# Binding the edge strand of an Amycolatopsis DUF4189 protein

A tryptophan sits beside an available β-strand edge on the DUF4189 domain-containing protein of Amycolatopsis taiwanensis, the target of this 70-residue minibinder. The structures and binding outcomes here are all computed, with no affinity measurements behind them.

Target: MAYSMSMDAVSASVRPRLESAEMAAINSCRSTGMNNPQYQGDCQGAVWVNNGYAAVAVHRQDNAVTAWGGGWGSSADRASQEAINRCENQGMGSCLIRENWEINPGPGAIGGSWGG

Starting binder: MLSLAAIRRVIGRRRSEFRFTDREEARALFRQLIAVARAVGTHPVDVDSFPNADGEYEYVIYFERYNPGQ

The predicted pose of the binder on its target:
């Protein structure tokens, strides 16, 4: 999963390999930006997960995104809570879930956060 | 839910695109396509979410037949 603050755009990609999934998500985010005059070239990897959930949380001020965080977990609630925690740790204020996707569901969720 | 005919068209094409403004419809299709991708092998699935001109979120799902046999 990748995120762009300037567009408030989330991209999730499912691939057999983690490296392919990360790059695919970033490239999909960048393709969205090609047609968006607000885009500032700020697509970056947020989070990856296998057999679980991935989420992005944001803090908004005056309708602009001013902080974000990625999270993952074995449940939607765990992924959301990690995303909120990482977003709030940036010190801008309370964060809310922007997106939460079930990625490749199954037992034994594993993941990592890349950004936020 | 996708019909059998719609699934056959998706599998028979190199790349398919689906657009939604309803998040739950997008989530249902995304989950269904992931299940197809796992059953068939390595078919790429992507979902993009971004604000549209009306200030609502738009969801675009891509499904691609990996290695279509050439």
């Amino acid at each position: 999963m990748a995120y762009s603050m300037s567009m408030d755009a989330v991209s999730a990609s499912v691939r057999p390999r983690l490296e392919s999934a990360e790059m695919a998500a970033i490239n999909s985010c960048r393709s969205t930006g090609m047609n968006n005059p607000q885009y500032q070239g700020d697509c970056q990897g947020a989070v990856w997960v296998n057999n679980g959930y991935a989420a992005v949380a944001v803090h908004r001020q005056d309708n602009a995104v001013t902080a974000w965080g990625g999270g993952w977990g074995s449940s939607a609630d765990r992924a959301s809570q990690e995303a909120i925690n990482r977003c709030e740790n940036q010190g801008m204020g309370s964060c809310l879930i922007r997106e939460n996707w079930e990625i490749n569901p199954g037992p034994g969720a594993i993941g990592g956060s890349w950004g936020g | 839910m996708l019909s059998l005919a719609a699934i056959r068209r998706v599998i028979g094409r190199r790349r398919s695109e689906f657009r939604f403004t309803d998040r739950e419809e997008a989530r249902a299709l995304f989950r269904q396509l992931i299940a197809v991708a796992r059953a068939v092998g390595t078919h790429p699935v992507d979902v993009d979410s971004f604000p549209n001109a009306d200030g609502e979120y738009e969801y675009v799902i891509y499904f691609e037949r990996y290695n279509p046999g050439q």

The binder's second strand pairs with target Val10, Ala12 and Val14, while its second helix covers target Trp101. Each round mutates the template, the best design so far. Residues belong to the binder unless labelled as the target's.

## The paired strand and neighbouring helix

Round 1 makes D48E, where Asp48 hydrogen-bonds to target Ser11 and Ser28. Predicted binding is unchanged, and the template stays. The longer glutamate trades target Ser11 for Thr32, apparently an even exchange among hydroxyl partners.

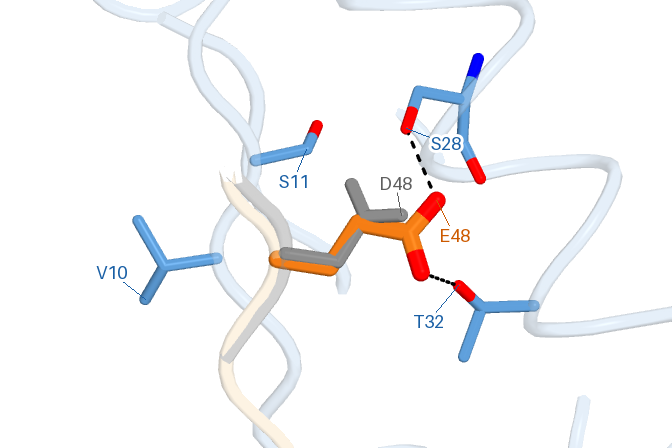
D48E near target Ser11, Ser28 and Thr32, with the old side chain gray, the new one orange and target residues blue. Here and below, any dashes link polar atoms that lie close in one sampled model; the description keeps to bonds found in a majority of the models.

Round 2 is R23K/F30L/D46P. Arg23 holds target Glu99 and the Asn100 backbone, Phe30 covers target Val14, Trp101 and Ile103, and Asp46 bonds to target Ser13 and Arg15. The modelled interface deteriorates sharply. Lys23 keeps the salt bridge but not the backbone bond, and Leu30 retains only target Trp101. Proline may distort the strand, since Val45 loses its pairing.

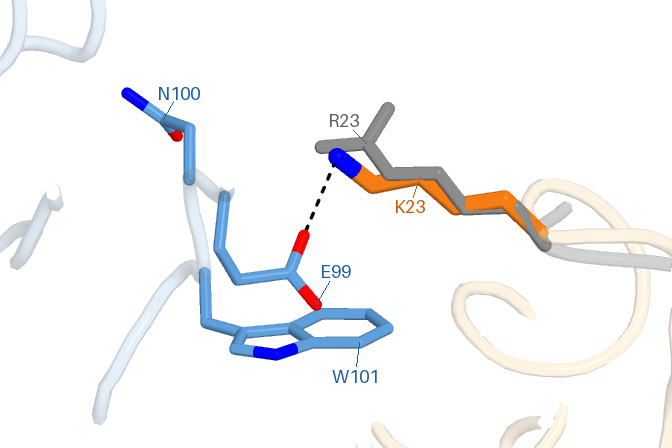
R23K beside target Glu99, Asn100 and Trp101.

Round 3 tries R38F/V47L/D48N. Arg38 bonds to target Asn104, Val47 rests on target Ala12 and Trp101, and Asp48 meets the two target serines. The set is predicted to be tolerated, without gain, and is not kept. Phe38 lies against target Asn104 and Pro105, Leu47 preserves strand pairing, and Asn48 keeps the serine bonds, suggesting that charge is dispensable there.

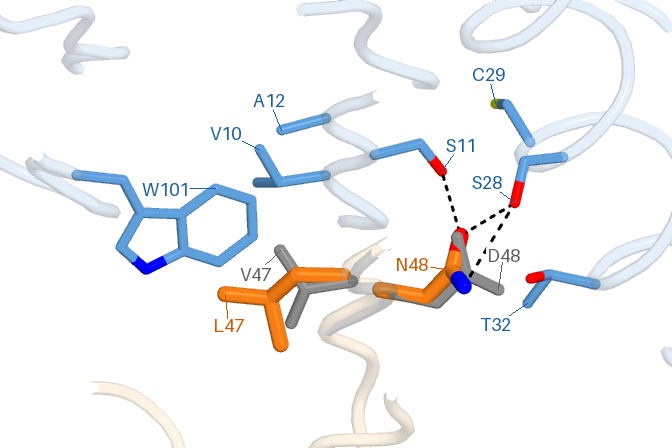
D48N and V47L among target Ser11, Ala12, Ser28 and Trp101.

In round 4, I34V shortens a side chain resting on target Val14. Predicted binding is unchanged, so Ile34 stays. Valine makes the same contact, and the extra carbon seems unnecessary.

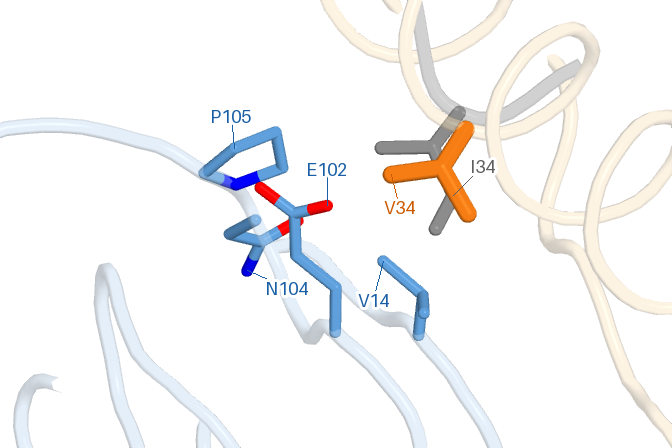
I34V near target Val14 and Asn104.

Round 5 pairs A26I/P51V. Ala26 grazes target Trp101, and Pro51 sits against target Asp8. The predicted effect is negative. Ile26 gains no real contact and Val51 only brushes target Met7 and Asp8, so proline's fit may be missed.

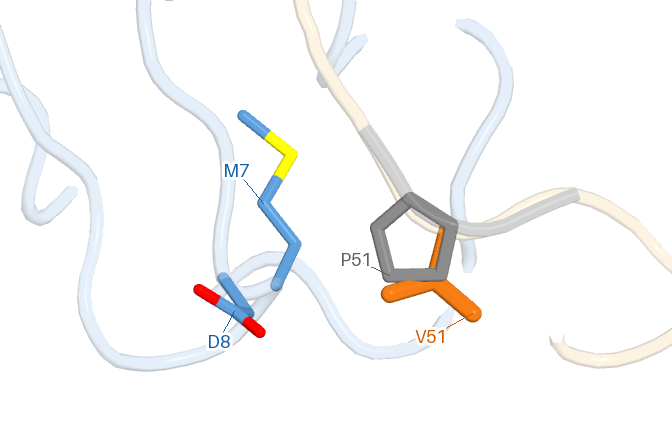
P51V beside target Met7 and Asp8.

Round 6 introduces R31W/S49F. Arg31 forms a salt bridge with target Glu102, while Ser49 pairs with target Val10 and bonds to target Arg98. This is predicted to be severely damaging. No reliable bound arrangement emerges; lost polar bonds and crowding by the rings are both plausible causes.

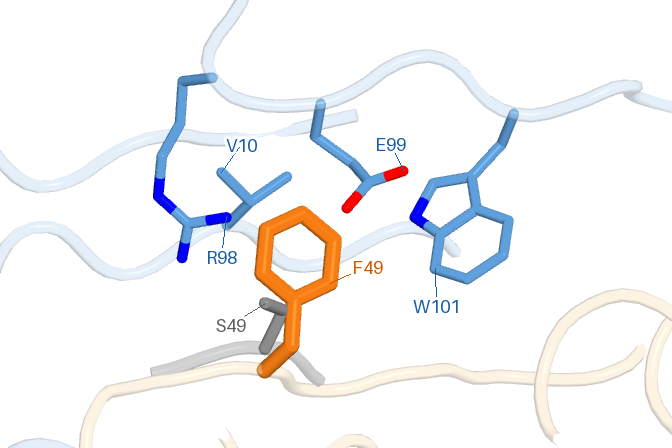
S49F, overlaid on the template's pose, near target Val10 and Arg98.

Round 7 combines I34V/D46E/Y59M, whose original residues touch target Val14, target Ser13 and Arg15, and target Trp101, respectively. Predicted binding is greatly reduced, and the binder's placement becomes uncertain. Because I34V alone is tolerated, suspicion falls on the longer acid or the lost aromatic ring.

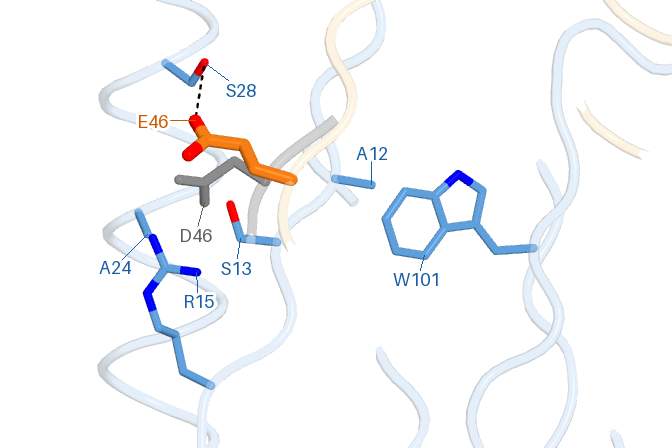
D46E near target Ser13 and Arg15.

Round 8 tests V47W, replacing the valine over target Ala12 and Trp101. It is predicted to be tolerated, and the template stands. The indole also reaches target Met1, Val10 and Glu99, but Phe30 loses target Ile103 and Val45 its bond to target Arg15, perhaps cancelling the gain.

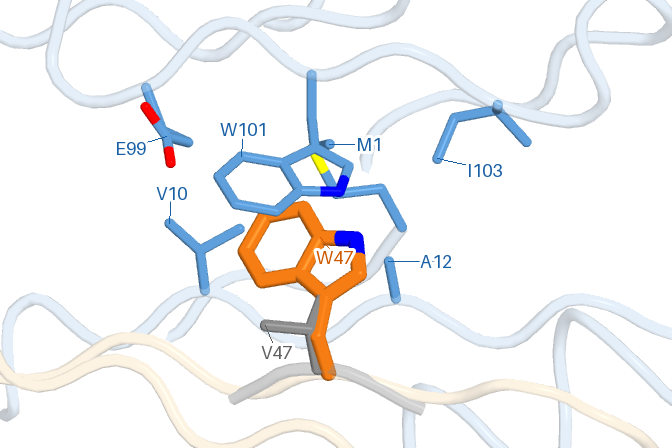
V47W among target Met1, Val10, Ala12, Glu99 and Trp101.

## Around the target's tryptophan strand

Round 9 makes R23Q/I34W/S49Y at the contacts with target Glu99 and Asn100, Val14, and Val10 and Arg98, respectively. The predicted effect is strongly negative, with no dependable pose. As in round 6, a ring replaces Ser49, which may lack room, though the lost charge and bulky Trp34 could also be responsible.

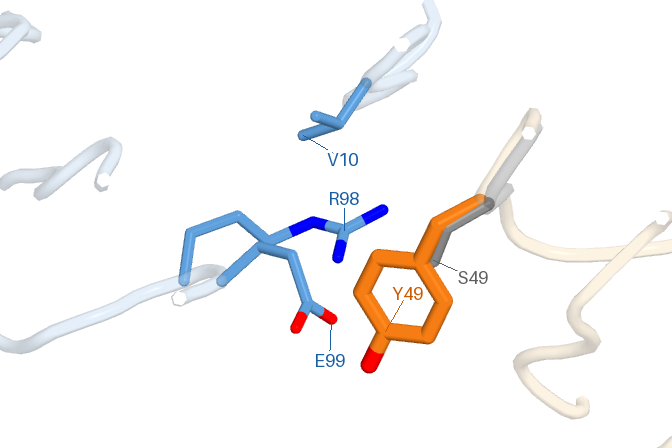
S49Y, superimposed on the template's pose, beside target Val10, Arg98 and Glu99.

Round 10 is R38W/P51M/Y59K, altering residues that lie on target Asn104, Asp8 and Trp101, respectively. It is expected to hurt. Trp38 hardly reaches its partner, and Met51 has no stable contact. Lys59 pairs with target Glu99 but approaches the like-charged target Arg98, and it may displace Arg23, which loses its polar bonds.

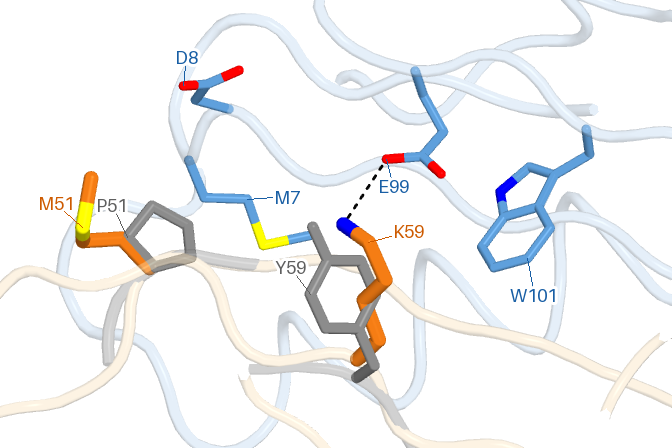
Y59K and P51M with target Met7, Asp8, Glu99 and Trp101.

Round 11 applies R23H/F30Y/R31F. The arginines pair with target Glu99 and Glu102, and Phe30 covers the hydrophobic patch around target Trp101. Predicted binding is drastically reduced, and the complex cannot be modelled with confidence. Removing these salt bridges while pushing a hydroxyl into the patch is a possible explanation.

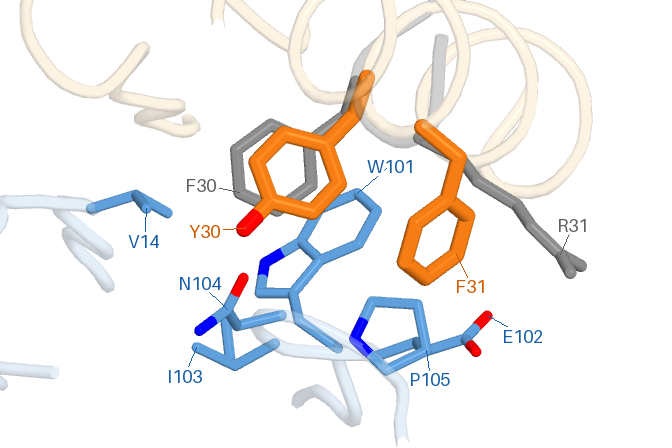
F30Y and R31F, placed on the template's pose, near target Val14, Trp101, Glu102 and Ile103.

In round 12, R23Y/R27D replaces the partner of target Glu99 and an arginine lying on target Trp101. This is expected to hurt badly. No trustworthy pose results, perhaps because a positive helix face turns acidic opposite the target's glutamates.

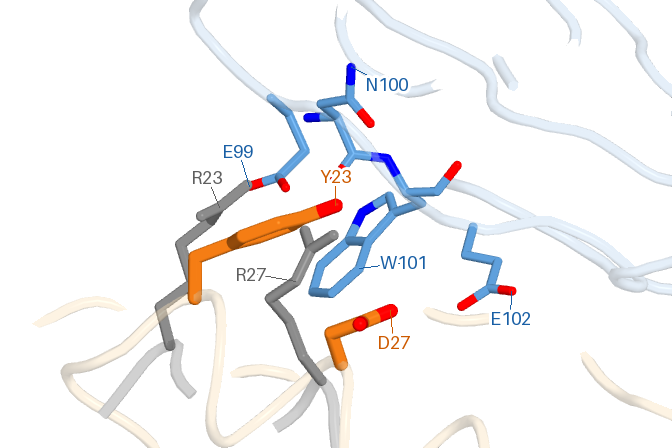
R23Y and R27D, mapped onto the template's pose, facing target Glu99, Trp101 and Glu102.

## The periphery and the binder's second strand

Round 13 makes A6E/N67K, at positions without steady target contact. Predicted binding is improved, and this becomes the template. Neither new residue settles on the target, so contacts do not explain the gain.

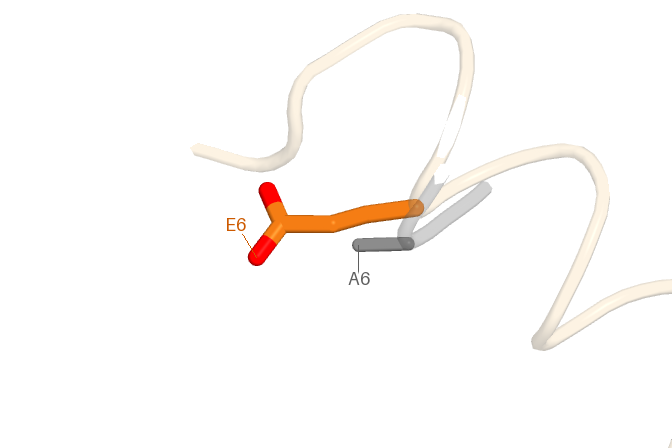
A6E, with no target residue near enough to draw.

Round 14 tries P44K, where proline leans on target Arg15. The mutation is predicted to be advantageous and is kept. Lysine still lies along that arginine despite their like charges, and the Gly41 backbone gains a bond to target Arg17. Removing proline may let the preceding loop settle closer.

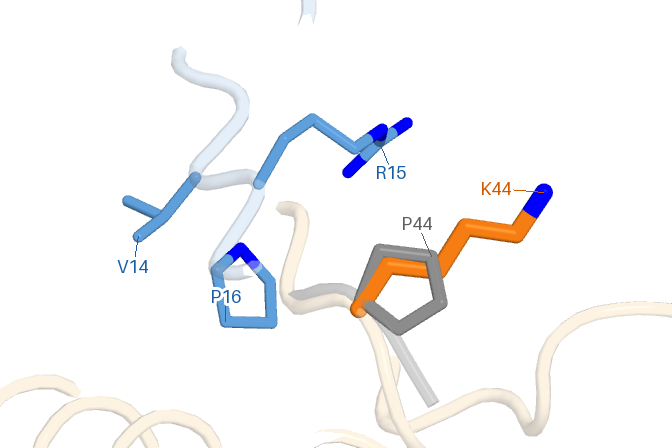
P44K beside target Val14, Arg15 and Pro16.

Round 15 repeats R38F/V47L/D48N. Arg38 now touches target Asn51 and Asn104, while Val47 and Asp48 have the same partners as in round 3. This time the modelled interface improves, and all three mutations carry forward. Leu47 and Asn48 behave as before, but Phe38 now covers target Val14 and Pro16 alongside Asn104. That better seating may explain why the same set fares differently on this template.

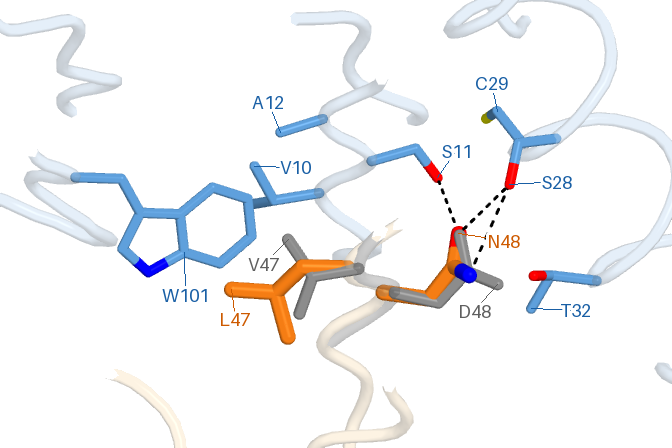
D48N and V47L near target Ser11, Ala12, Ser28 and Trp101.

## Contacts along the target's Arg15 loop and beyond

Round 16 is N48L/F50T/Y66Q. Asn48 bonds to target Ser11 and Ser28, Phe50 covers target Ala9 and Thr32, and Tyr66 spans target Pro16, Arg17 and Glu19, hydrogen-bonding to the last. The predicted effect is heavily negative. Leu48 cannot make the serine bonds, Thr50 keeps only target Ala9, and Gln66 touches target Arg15 and Arg17 but loses Pro16 and Glu19. Any of these losses could contribute.

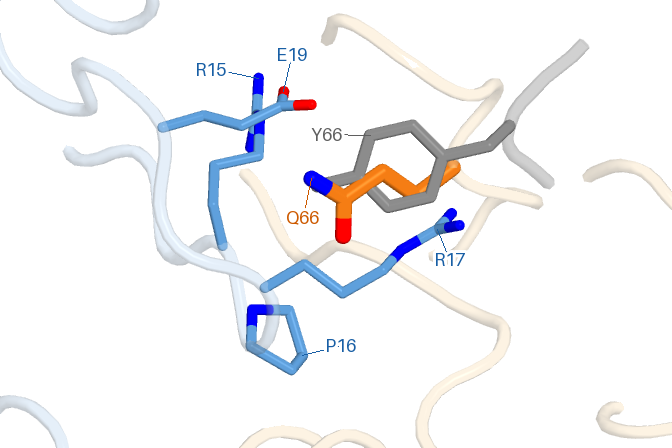
Y66Q along target Arg15, Pro16, Arg17 and Glu19.

Round 17 pairs R23K/A37E. Arg23 grips target Glu99 and the Asn100 backbone, while Ala37 skims target Pro16. Predicted binding is much reduced. Lys23 makes only glancing contact, Glu37 finds no partner, and Phe38 leaves target Val14 and Pro16. As in round 2, lysine seems unable to reproduce the guanidinium's bonding, although Glu37 may share the blame.

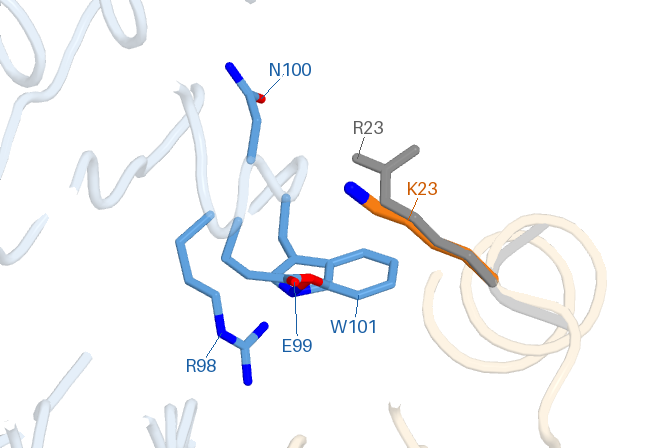
R23K near target Arg98, Glu99, Asn100 and Trp101.

Round 18 introduces R27M/K44Y/I61L. Arg27 touches target Trp101 and the Asn100 backbone, Lys44 lies on target Arg15, and Ile61 has no steady target contact. The set is expected to help and becomes the template. Met27 keeps the tryptophan contact, Tyr44 rests on target Arg15 without charge repulsion, and Leu61 stays off the interface. Relieving that repulsion is a plausible benefit, but no mutation is isolated.

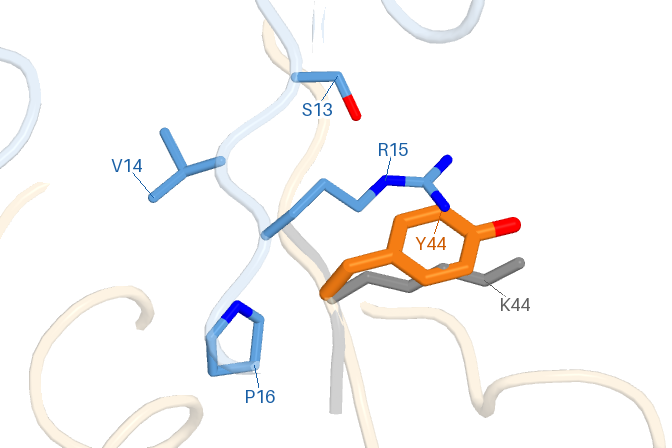
K44Y beside target Val14, Arg15 and Pro16.

Round 19 tests F38L/F50E. Phe38 lies on target Pro16 and Asn104, and Phe50 on target Ala9 and Thr32. Predicted binding is unchanged, so the template is retained. Leu38 keeps the same partners, while Glu50 exchanges target Thr32 for a hydrogen bond to target Asn36, which may compensate.

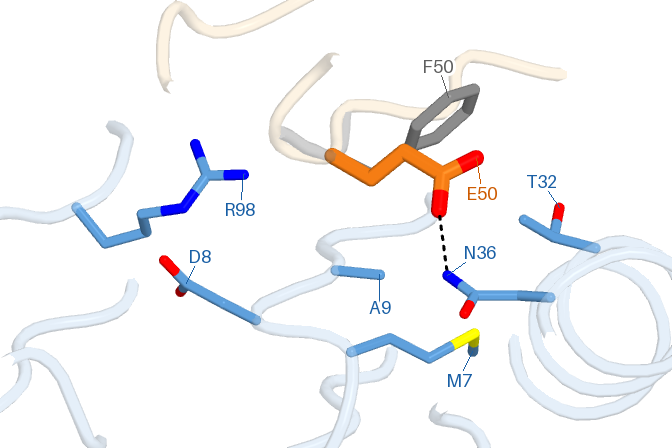
F50E near target Ala9, Thr32 and Asn36.

## What the target asks of a binder

The best design comes from round 18 and differs from the start by A6E/R27M/R38F/P44Y/V47L/D48N/I61L/N67K. Its predicted binding is greatly improved, and its interface is modelled with confidence.

Final binder: MLSLAEIRRVIGRRRSEFRFTDREEAMALFRQLIAVAFAVGTHYVDLNSFPNADGEYEYVLYFERYKPGQ

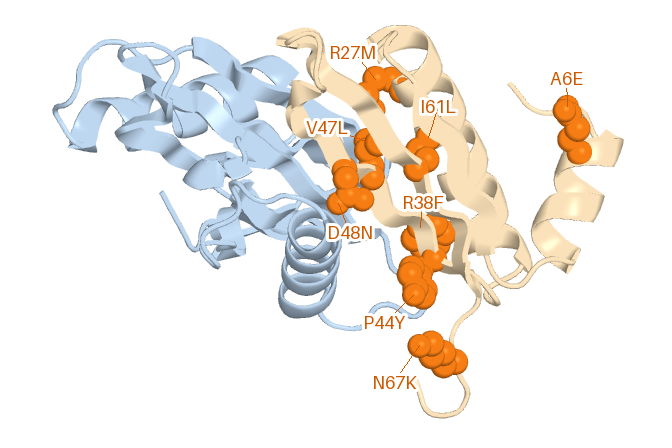
The final complex, with the target pale blue, the binder pale orange and side chains changed from the start as orange spheres.

The predictions favor a strand whose backbone at Val45, Leu47 and Ser49 pairs with target Val14, Ala12 and Val10. Along it, they favor aspartate at 46, a hydrophobic residue at 47, a hydrogen-bonding side chain at 48, a small serine at 49 and proline at 51. Position 50 appears more permissive.

On the helix, they favor Arg23 against target Glu99 and Asn100, with hydrophobic residues at 27, 30, 34 and 38 covering target Trp101, Val14 and Pro16. Tyrosines at 44 and 66 suit the target's Arg15 loop, and those at 57 and 59 meet target Arg98 and Glu99.

The predictions disfavor replacing Arg23, Arg31 or Asp46, placing rings at 49, and putting lysine at 59 near target Arg98. These cautions all come from combined mutations, so each individual cost remains uncertain.